Engineer: The site on this LTXXQ motif family protein from Prevotella sp. ne3005 mixes aromatic and aliphatic side chains with many arginines, so a binder has to cover greasy surface while accommodating charge. The starting design is a helical minibinder of 63 residues.

Target: MRGCLFQKVQRLVKRVLPFCLLTFLPLTASATEPQQFSPEKFQADMEQFITKEAQLTSEEVTKFFPLYREMQQKQRAVWNQMKDLGRNKPAEEAAIKQAVQKRDELELEQRRIIQTYHNKFFKVLPASKVYDVIIAETKFHRAAIRNWRGHQANKKHQPQK

Starting binder: MSEKEEKLLLFAWILYRMFQYALEEIEEDDDDDDDDDEEAEEEAEEIYKDLMKLYEEWKKKNQ

Modelled complex:
Amino acid sequence: MRGCLFQKVQRLVKRVLPFCLLTFLPLTASATEPQQFSPEKFQADMEQFITKEAQLTSEEVTKFFPLYREMQQKQRAVWNQMKDLGRNKPAEEAAIKQAVQKRDELELEQRRIIQTYHNKFFKVLPASKVYDVIIAETKFHRAAIRNWRGHQANKKHQPQK
Amino acid sequence: MSEKEEKLLLFAWILYRMFQYALEEIEEDDDDDDDDDEEAEEEAEEIYKDLMKLYEEWKKKNQ
Repeated sequence: MRGCLFQKVQRLVKRVLPFCLLTFLPLTASATEPQQFSPEKFQADMEQFITKEAQLTSEEVTKFFPLYREMQQKQRAVWNQMKDLGRNKPAEEAAIKQAVQKRDELELEQRRIIQTYHNKFFKVLPASKVYDVIIAETKFHRAAIRNWRGHQANKKHQPQK
Repeated sequence: MSEKEEKLLLFAWILYRMFQYALEEIEEDDDDDDDDDEEAEEEAEEIYKDLMKLYEEWKKKNQ
């Protein structure tokens, strides 16, 4: 049962790739600020949240976040390949098989990147704080989408006049 | 690749991650009422539509 929903939603995720620019800061949206030019603000807000939640010291911040950003860059590079791979279904059976196999390889590489960097985090943070960082990252993303959904729900209950 | 395109891809990545975390939360909050898959699918589709609406708003603003 849960597998069917997850598969359907993964297909939806592939289809939403072009829309990403406007969703990060629905409340604070300045009409004149280019949304694309604020990925640095989103990153800074996330790093500040993680620092607070995991109670990172100044020394830990200096050592940890360069590794964290490296992980993000590698995750993004693999995601970009997966996005490009899914653009066009090949015509021939052998090419279709190779595309499926390549997609599976890229998914494994994503998990390998995550594992590799979690192990590097243990070299610069206590294990307790590595756990807290992972949870804080999840909390930040969920809070961001909840805040944005809260504004969409207000729009639905308050029709535009 | 231009700086604008790089920032666009970075934003796409951030939305993709937010969507993944939201889907995982829906799956975790499925507290086994067993009626379940339909409500979760509706919530996931609503999130998807909201993300697409924000993208379309951005496209209009940049035309």

Analyst: All structures and binding effects here are computed, and none has been checked by experiment. Each variant is built on the template, meaning the best design so far, and compared with it.

Engineer: What does E25I in the binder's first helix do?

Analyst: It is predicted to bind more tightly and becomes the template. The glutamate lies against target R142 and forms a salt bridge with R146, while isoleucine keeps only the R142 contact. Binder Y21 loses hydrogen bonds, but binder L54 gains target F37 and binder E45 pairs with target R15. Nonpolar packing may suit this spot, though those other adjustments could contribute.

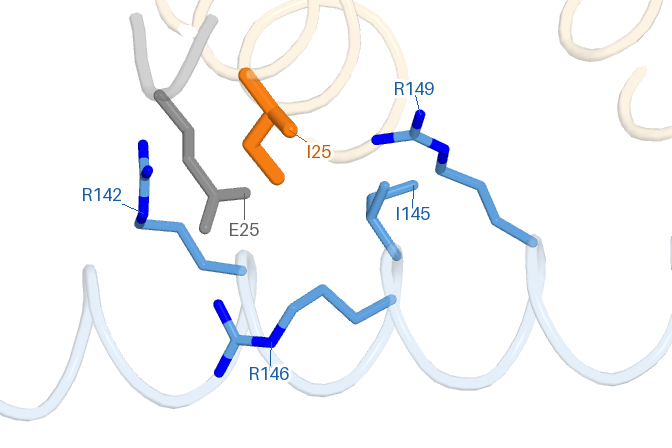
E25I near target R142, I145, R146 and R149, with the old side chain gray, the new one orange and target residues blue. Each close-up shows one of several predicted models, with close polar atoms joined by dashes; the text counts only contacts that most of the models share.

Engineer: And M52W, in the second helix?

Analyst: That is a predicted loss. Methionine rests against target F19, and the much larger indole may not fit there, but the variant cannot be placed reliably.

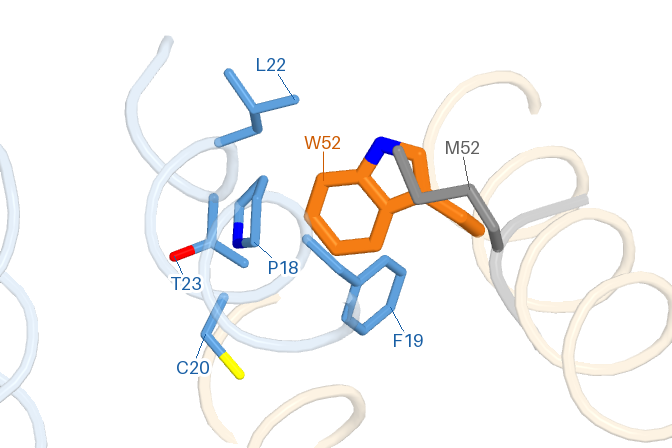
M52W laid onto the earlier pose, near target P18, F19 and L22.

Engineer: How about K7R, W13R and L51I together?

Analyst: They are expected to hurt badly. In the template, binder K7 pairs with target E40, W13 lies across target Q72, R76 and W79, and L51 meets target W148. The new pose is uncertain. Putting a positive charge beside R76 in place of a broad ring is a plausible cause, but no mutation is isolated.

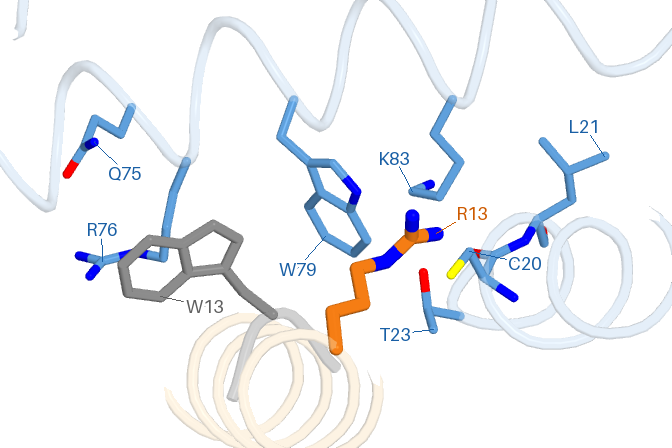
W13R laid onto the earlier pose, near target Q75, R76 and W79.

Engineer: What happens with E28W?

Analyst: It is a poorer predicted binder, with no dependable pose. Binder E28 forms a salt bridge with target R142, which tryptophan cannot do, so that charge pair is probably useful.

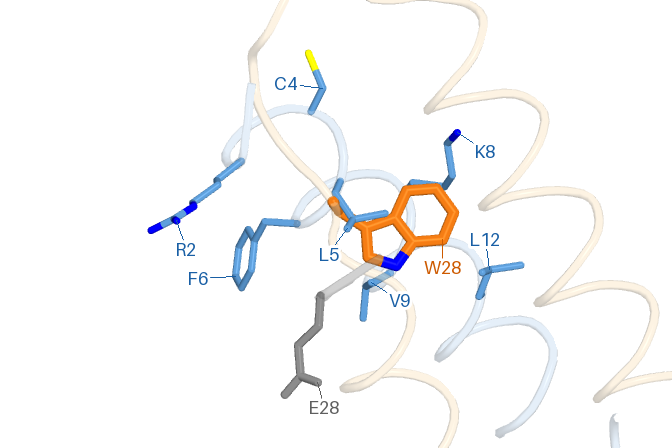
E28W laid onto the earlier pose, with target L5, F6 and V9.

Engineer: And L54E?

Analyst: It is predicted to bind more weakly. This second-helix leucine sits against target F37 and W148. The glutamate's placement is unresolved, but a carboxylate would likely pay to shed water beside those rings.

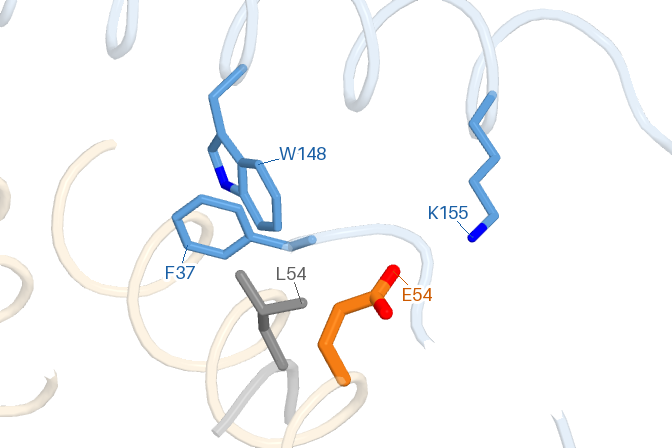
L54E laid onto the earlier pose, near target F37, W148 and K155.

Engineer: What about M18Y, in the first helix?

Analyst: A large predicted loss. Methionine contacts target I145, and the tyrosine variant has no trustworthy pose. I infer that a rigid ring with a polar tip fits poorly where a flexible nonpolar chain sits.

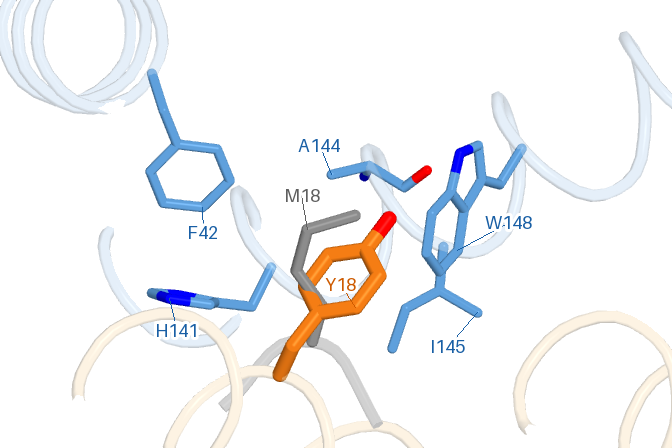
M18Y among target F42, H141, A144 and I145.

Engineer: How do E5F and Y16V fare?

Analyst: The pair makes a much poorer predicted binder, and its position is unclear. Binder E5 only grazes target P26, whereas Y16 lies against target W79. Valine may be too short to replace that ring contact, although E5F could share the blame.

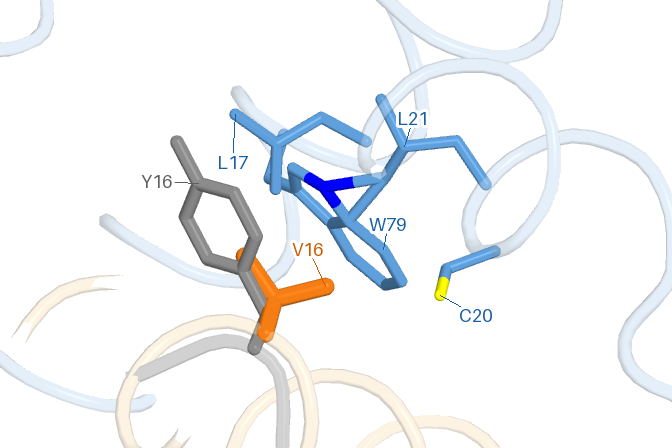
Y16V near target L17, C20, L21 and W79.

Engineer: And A44M with E45D?

Analyst: They are expected to hurt. Binder A44 just brushes target L12, and E45 pairs with target R15. Methionine might crowd the first site, or the shorter aspartate might fall short at the second. Without a reliable pose, both remain possible.

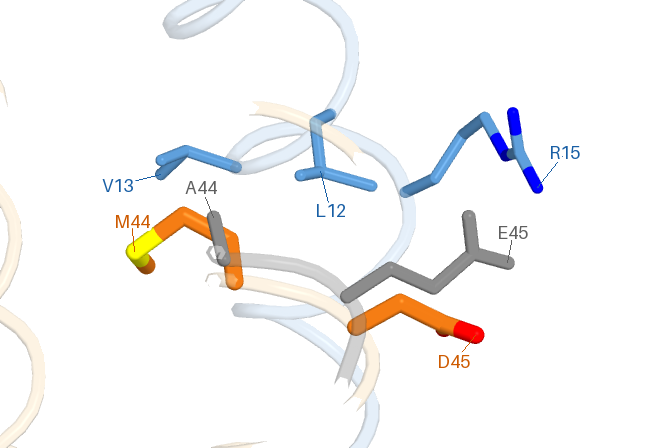
A44M and E45D near target L12, V13 and R15.

Engineer: What of M18Y, F19M and K61Y?

Analyst: That variant is predicted to bind far more weakly, and its geometry is unsettled. The original residues contact target I145, V16 and P34, respectively. M18Y alone already gives a large loss, so we learn only that the other two mutations fail to rescue it.

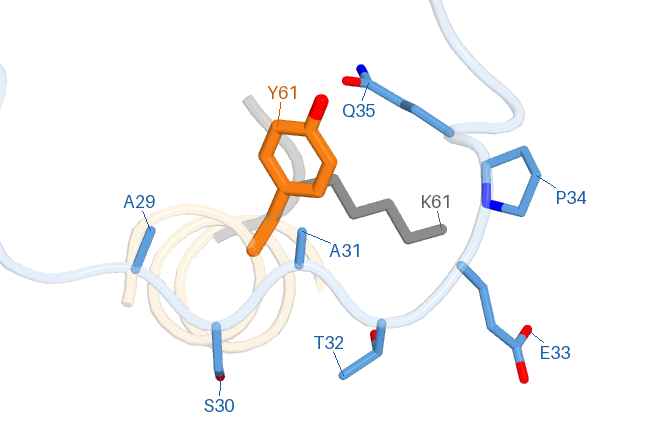
K61Y laid onto the earlier pose, near target E33, P34 and Q35.

Engineer: The template still carries only E25I. What do L10V and F11A do to it?

Analyst: They give a large predicted gain, and both enter the template. Binder L10 touches target P39, Q43 and R76, while valine keeps only R76. F11 presses on the target loop at F37 and P39, which alanine hardly reaches. The binder shifts, losing the salt bridge from its K7 to target E40 but bringing its L9, L15 and I47 against target R76, F37 and W148, respectively. Less bulk beside the loop may let both helices settle better.

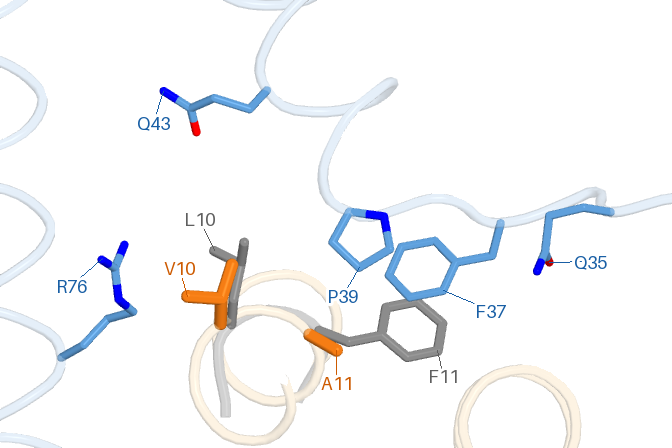
L10V and F11A near target F37, P39, Q43 and R76.

Engineer: What about M18L, W58F and K61R?

Analyst: This is a better predicted binder and becomes the template. Leucine 18 keeps methionine's current contacts with target F42 and I145 and trades A144 for H141. Phenylalanine 58 retains target P39 but gives up F37. Where lysine 61 has no steady partner, arginine lies against target Q36 and hydrogen bonds to the F37 backbone. The pose also shifts, pairing binder D29 with target R149. An aliphatic fit at 18 and the new hydrogen bond could both help, but their shares cannot be separated.

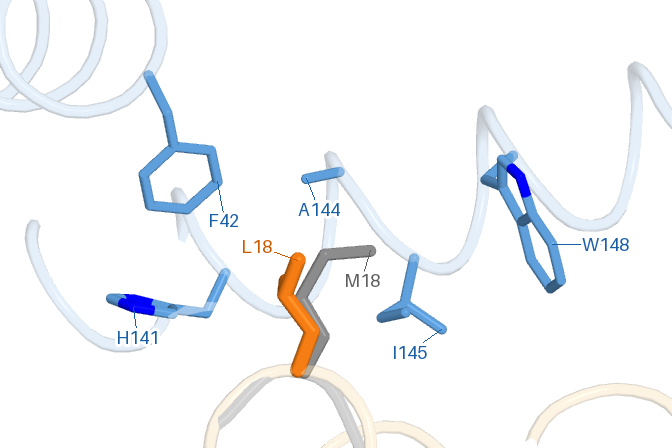
M18L among target F42, H141, A144 and I145.

Engineer: And V10L?

Analyst: Predicted binding is essentially unchanged, so the template keeps valine. Leucine adds target P39 and Q43 to the R76 contact without evident benefit. This suggests that F11A drives the earlier gain, though the surrounding sequence now differs.

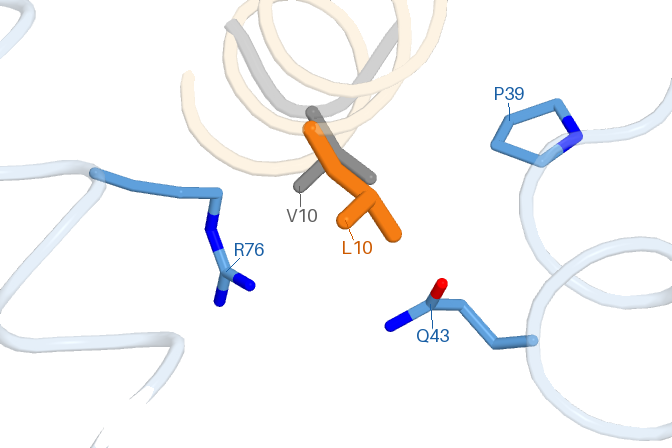
V10L near target P39, Q43 and R76.

Engineer: What if V10L comes with D29E?

Analyst: The prediction is again about level, and neither is kept. Leucine makes the same added contacts, and glutamate preserves the salt bridge to target R149. Binder D50 gains a hydrogen bond to target W148, while binder E6 and E24 lose salt bridges to target R76 and R142, so the changes may cancel.

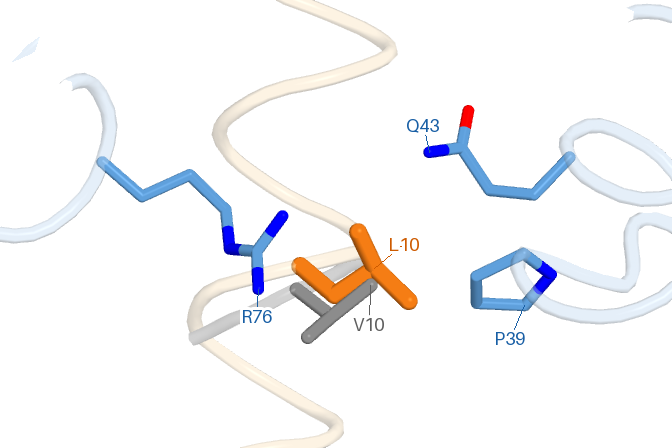
V10L, from the variant that includes D29E, near target P39, Q43 and R76.

Engineer: How do K7N, A11K and Y21R fare?

Analyst: They bring a large predicted loss, with no credible pose. Binder K7 and A11 only skim the target, but Y21 lies against target T138, H141 and R142. Arginine would replace that ring with a positive charge beside R142, and lysine would return bulk to position 11. Either could matter, and K7N cannot be excluded.

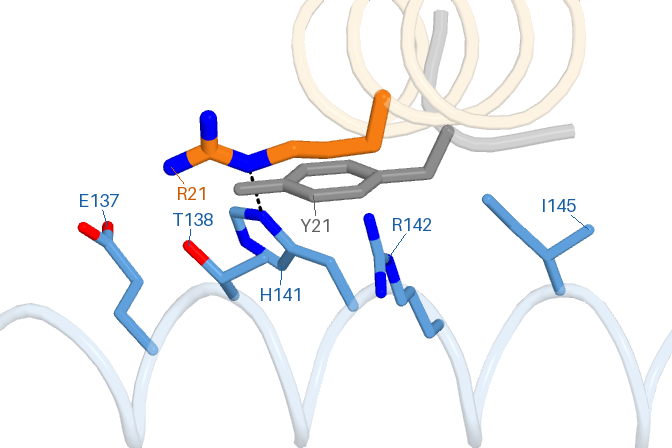
Y21R near target E137, T138, H141 and R142.

Engineer: And D29E with I47V?

Analyst: Binding is expected to stay about the same, and the template stands. Position 29 still pairs with target R149, and the smaller valine still reaches target W148. As the pose shifts, binder L51 gains W148 while binder I25 loses target I145. Both mutations conserve side-chain chemistry, which may explain the tolerance.

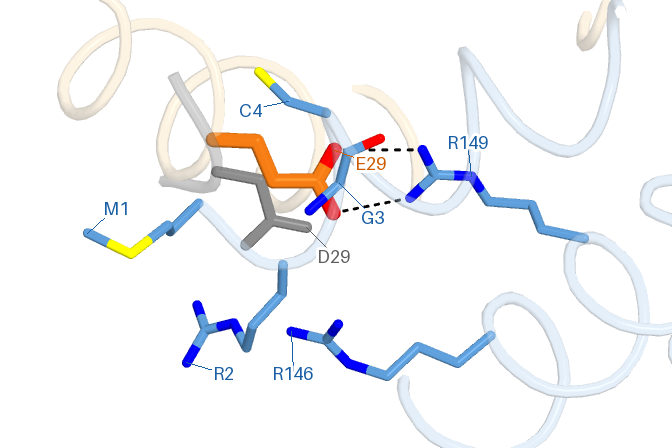
D29E with the old binder laid onto the new pose, near target R146 and R149.

Engineer: What do E27Y, A44Y and R61F do?

Analyst: The variant is predicted to bind much more weakly. Position 27 moves from target F6 to V9, and tyrosine 44 finds no stable partner where alanine grazes target L12. Phenylalanine 61 loses arginine's contact with target Q36 and its hydrogen bond to F37. The shifted binder also loses contacts from its E6, L15 and Y21, so the damage appears widespread and cannot be assigned to one mutation.

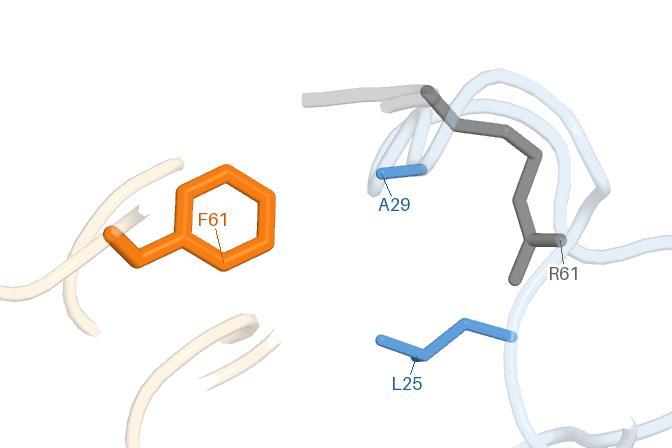
R61F with the old binder laid onto the new pose, near target L25 and A29.

Engineer: And D29E alone?

Analyst: There is no appreciable predicted change, so aspartate stays. The pose shifts and the salt bridge with target R149 fades to a glancing contact, suggesting that this pair is dispensable.

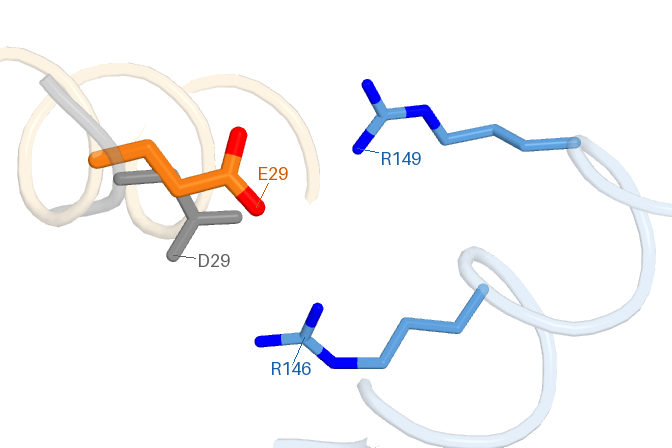
D29E near target R146 and R149.

Engineer: Which design comes out best overall?

Analyst: The one carrying L10V, F11A, M18L, E25I, W58F and K61R. It is predicted to bind far more tightly than the start, and its interface is modelled with confidence.

Final binder: MSEKEEKLLVAAWILYRLFQYALEIIEEDDDDDDDDDEEAEEEAEEIYKDLMKLYEEFKKRNQ

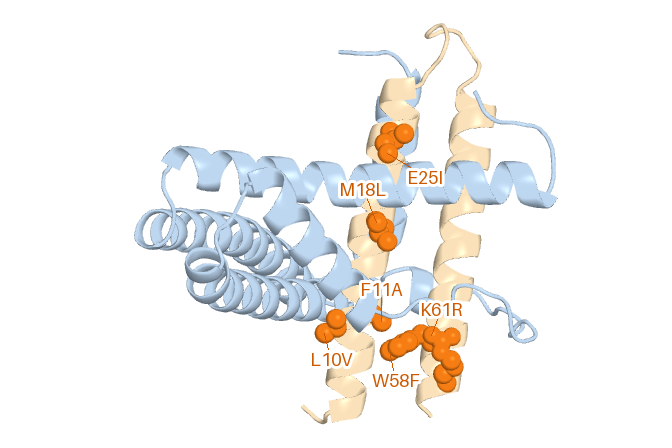
The final complex, with the target pale blue, the binder pale orange and side chains that differ from the start as orange spheres.

Engineer: So what does this target want from a binder?

Analyst: The predictions favor a first helix with aromatic side chains at 13 and 16 against target W79, and at 21 against target T138, H141 and R142, although the mutations there all come in combinations. They favor aliphatic residues at 18, beside target F42 and I145, and at 25, along target R142. Position 11 appears best kept small beside the target's F37 and P39 loop, while 10 accepts valine or leucine.

On the second helix, they favor a nonpolar residue at 54 against target F37 and accept isoleucine or valine at 47 against target W148. The best design also meets the loop with F58 and R61. Binder acids pair with the target's arginines, with E28 apparently worth keeping and position 29 taking either aspartate or glutamate.

The predictions argue against tyrosine at 18, tryptophan at 28 or 52, an acid at 54 and, less certainly, arginine in place of the rings at 13 and 21. Overall, they favor keeping those established aromatic contacts and leaving room beside the target loop over adding new rings.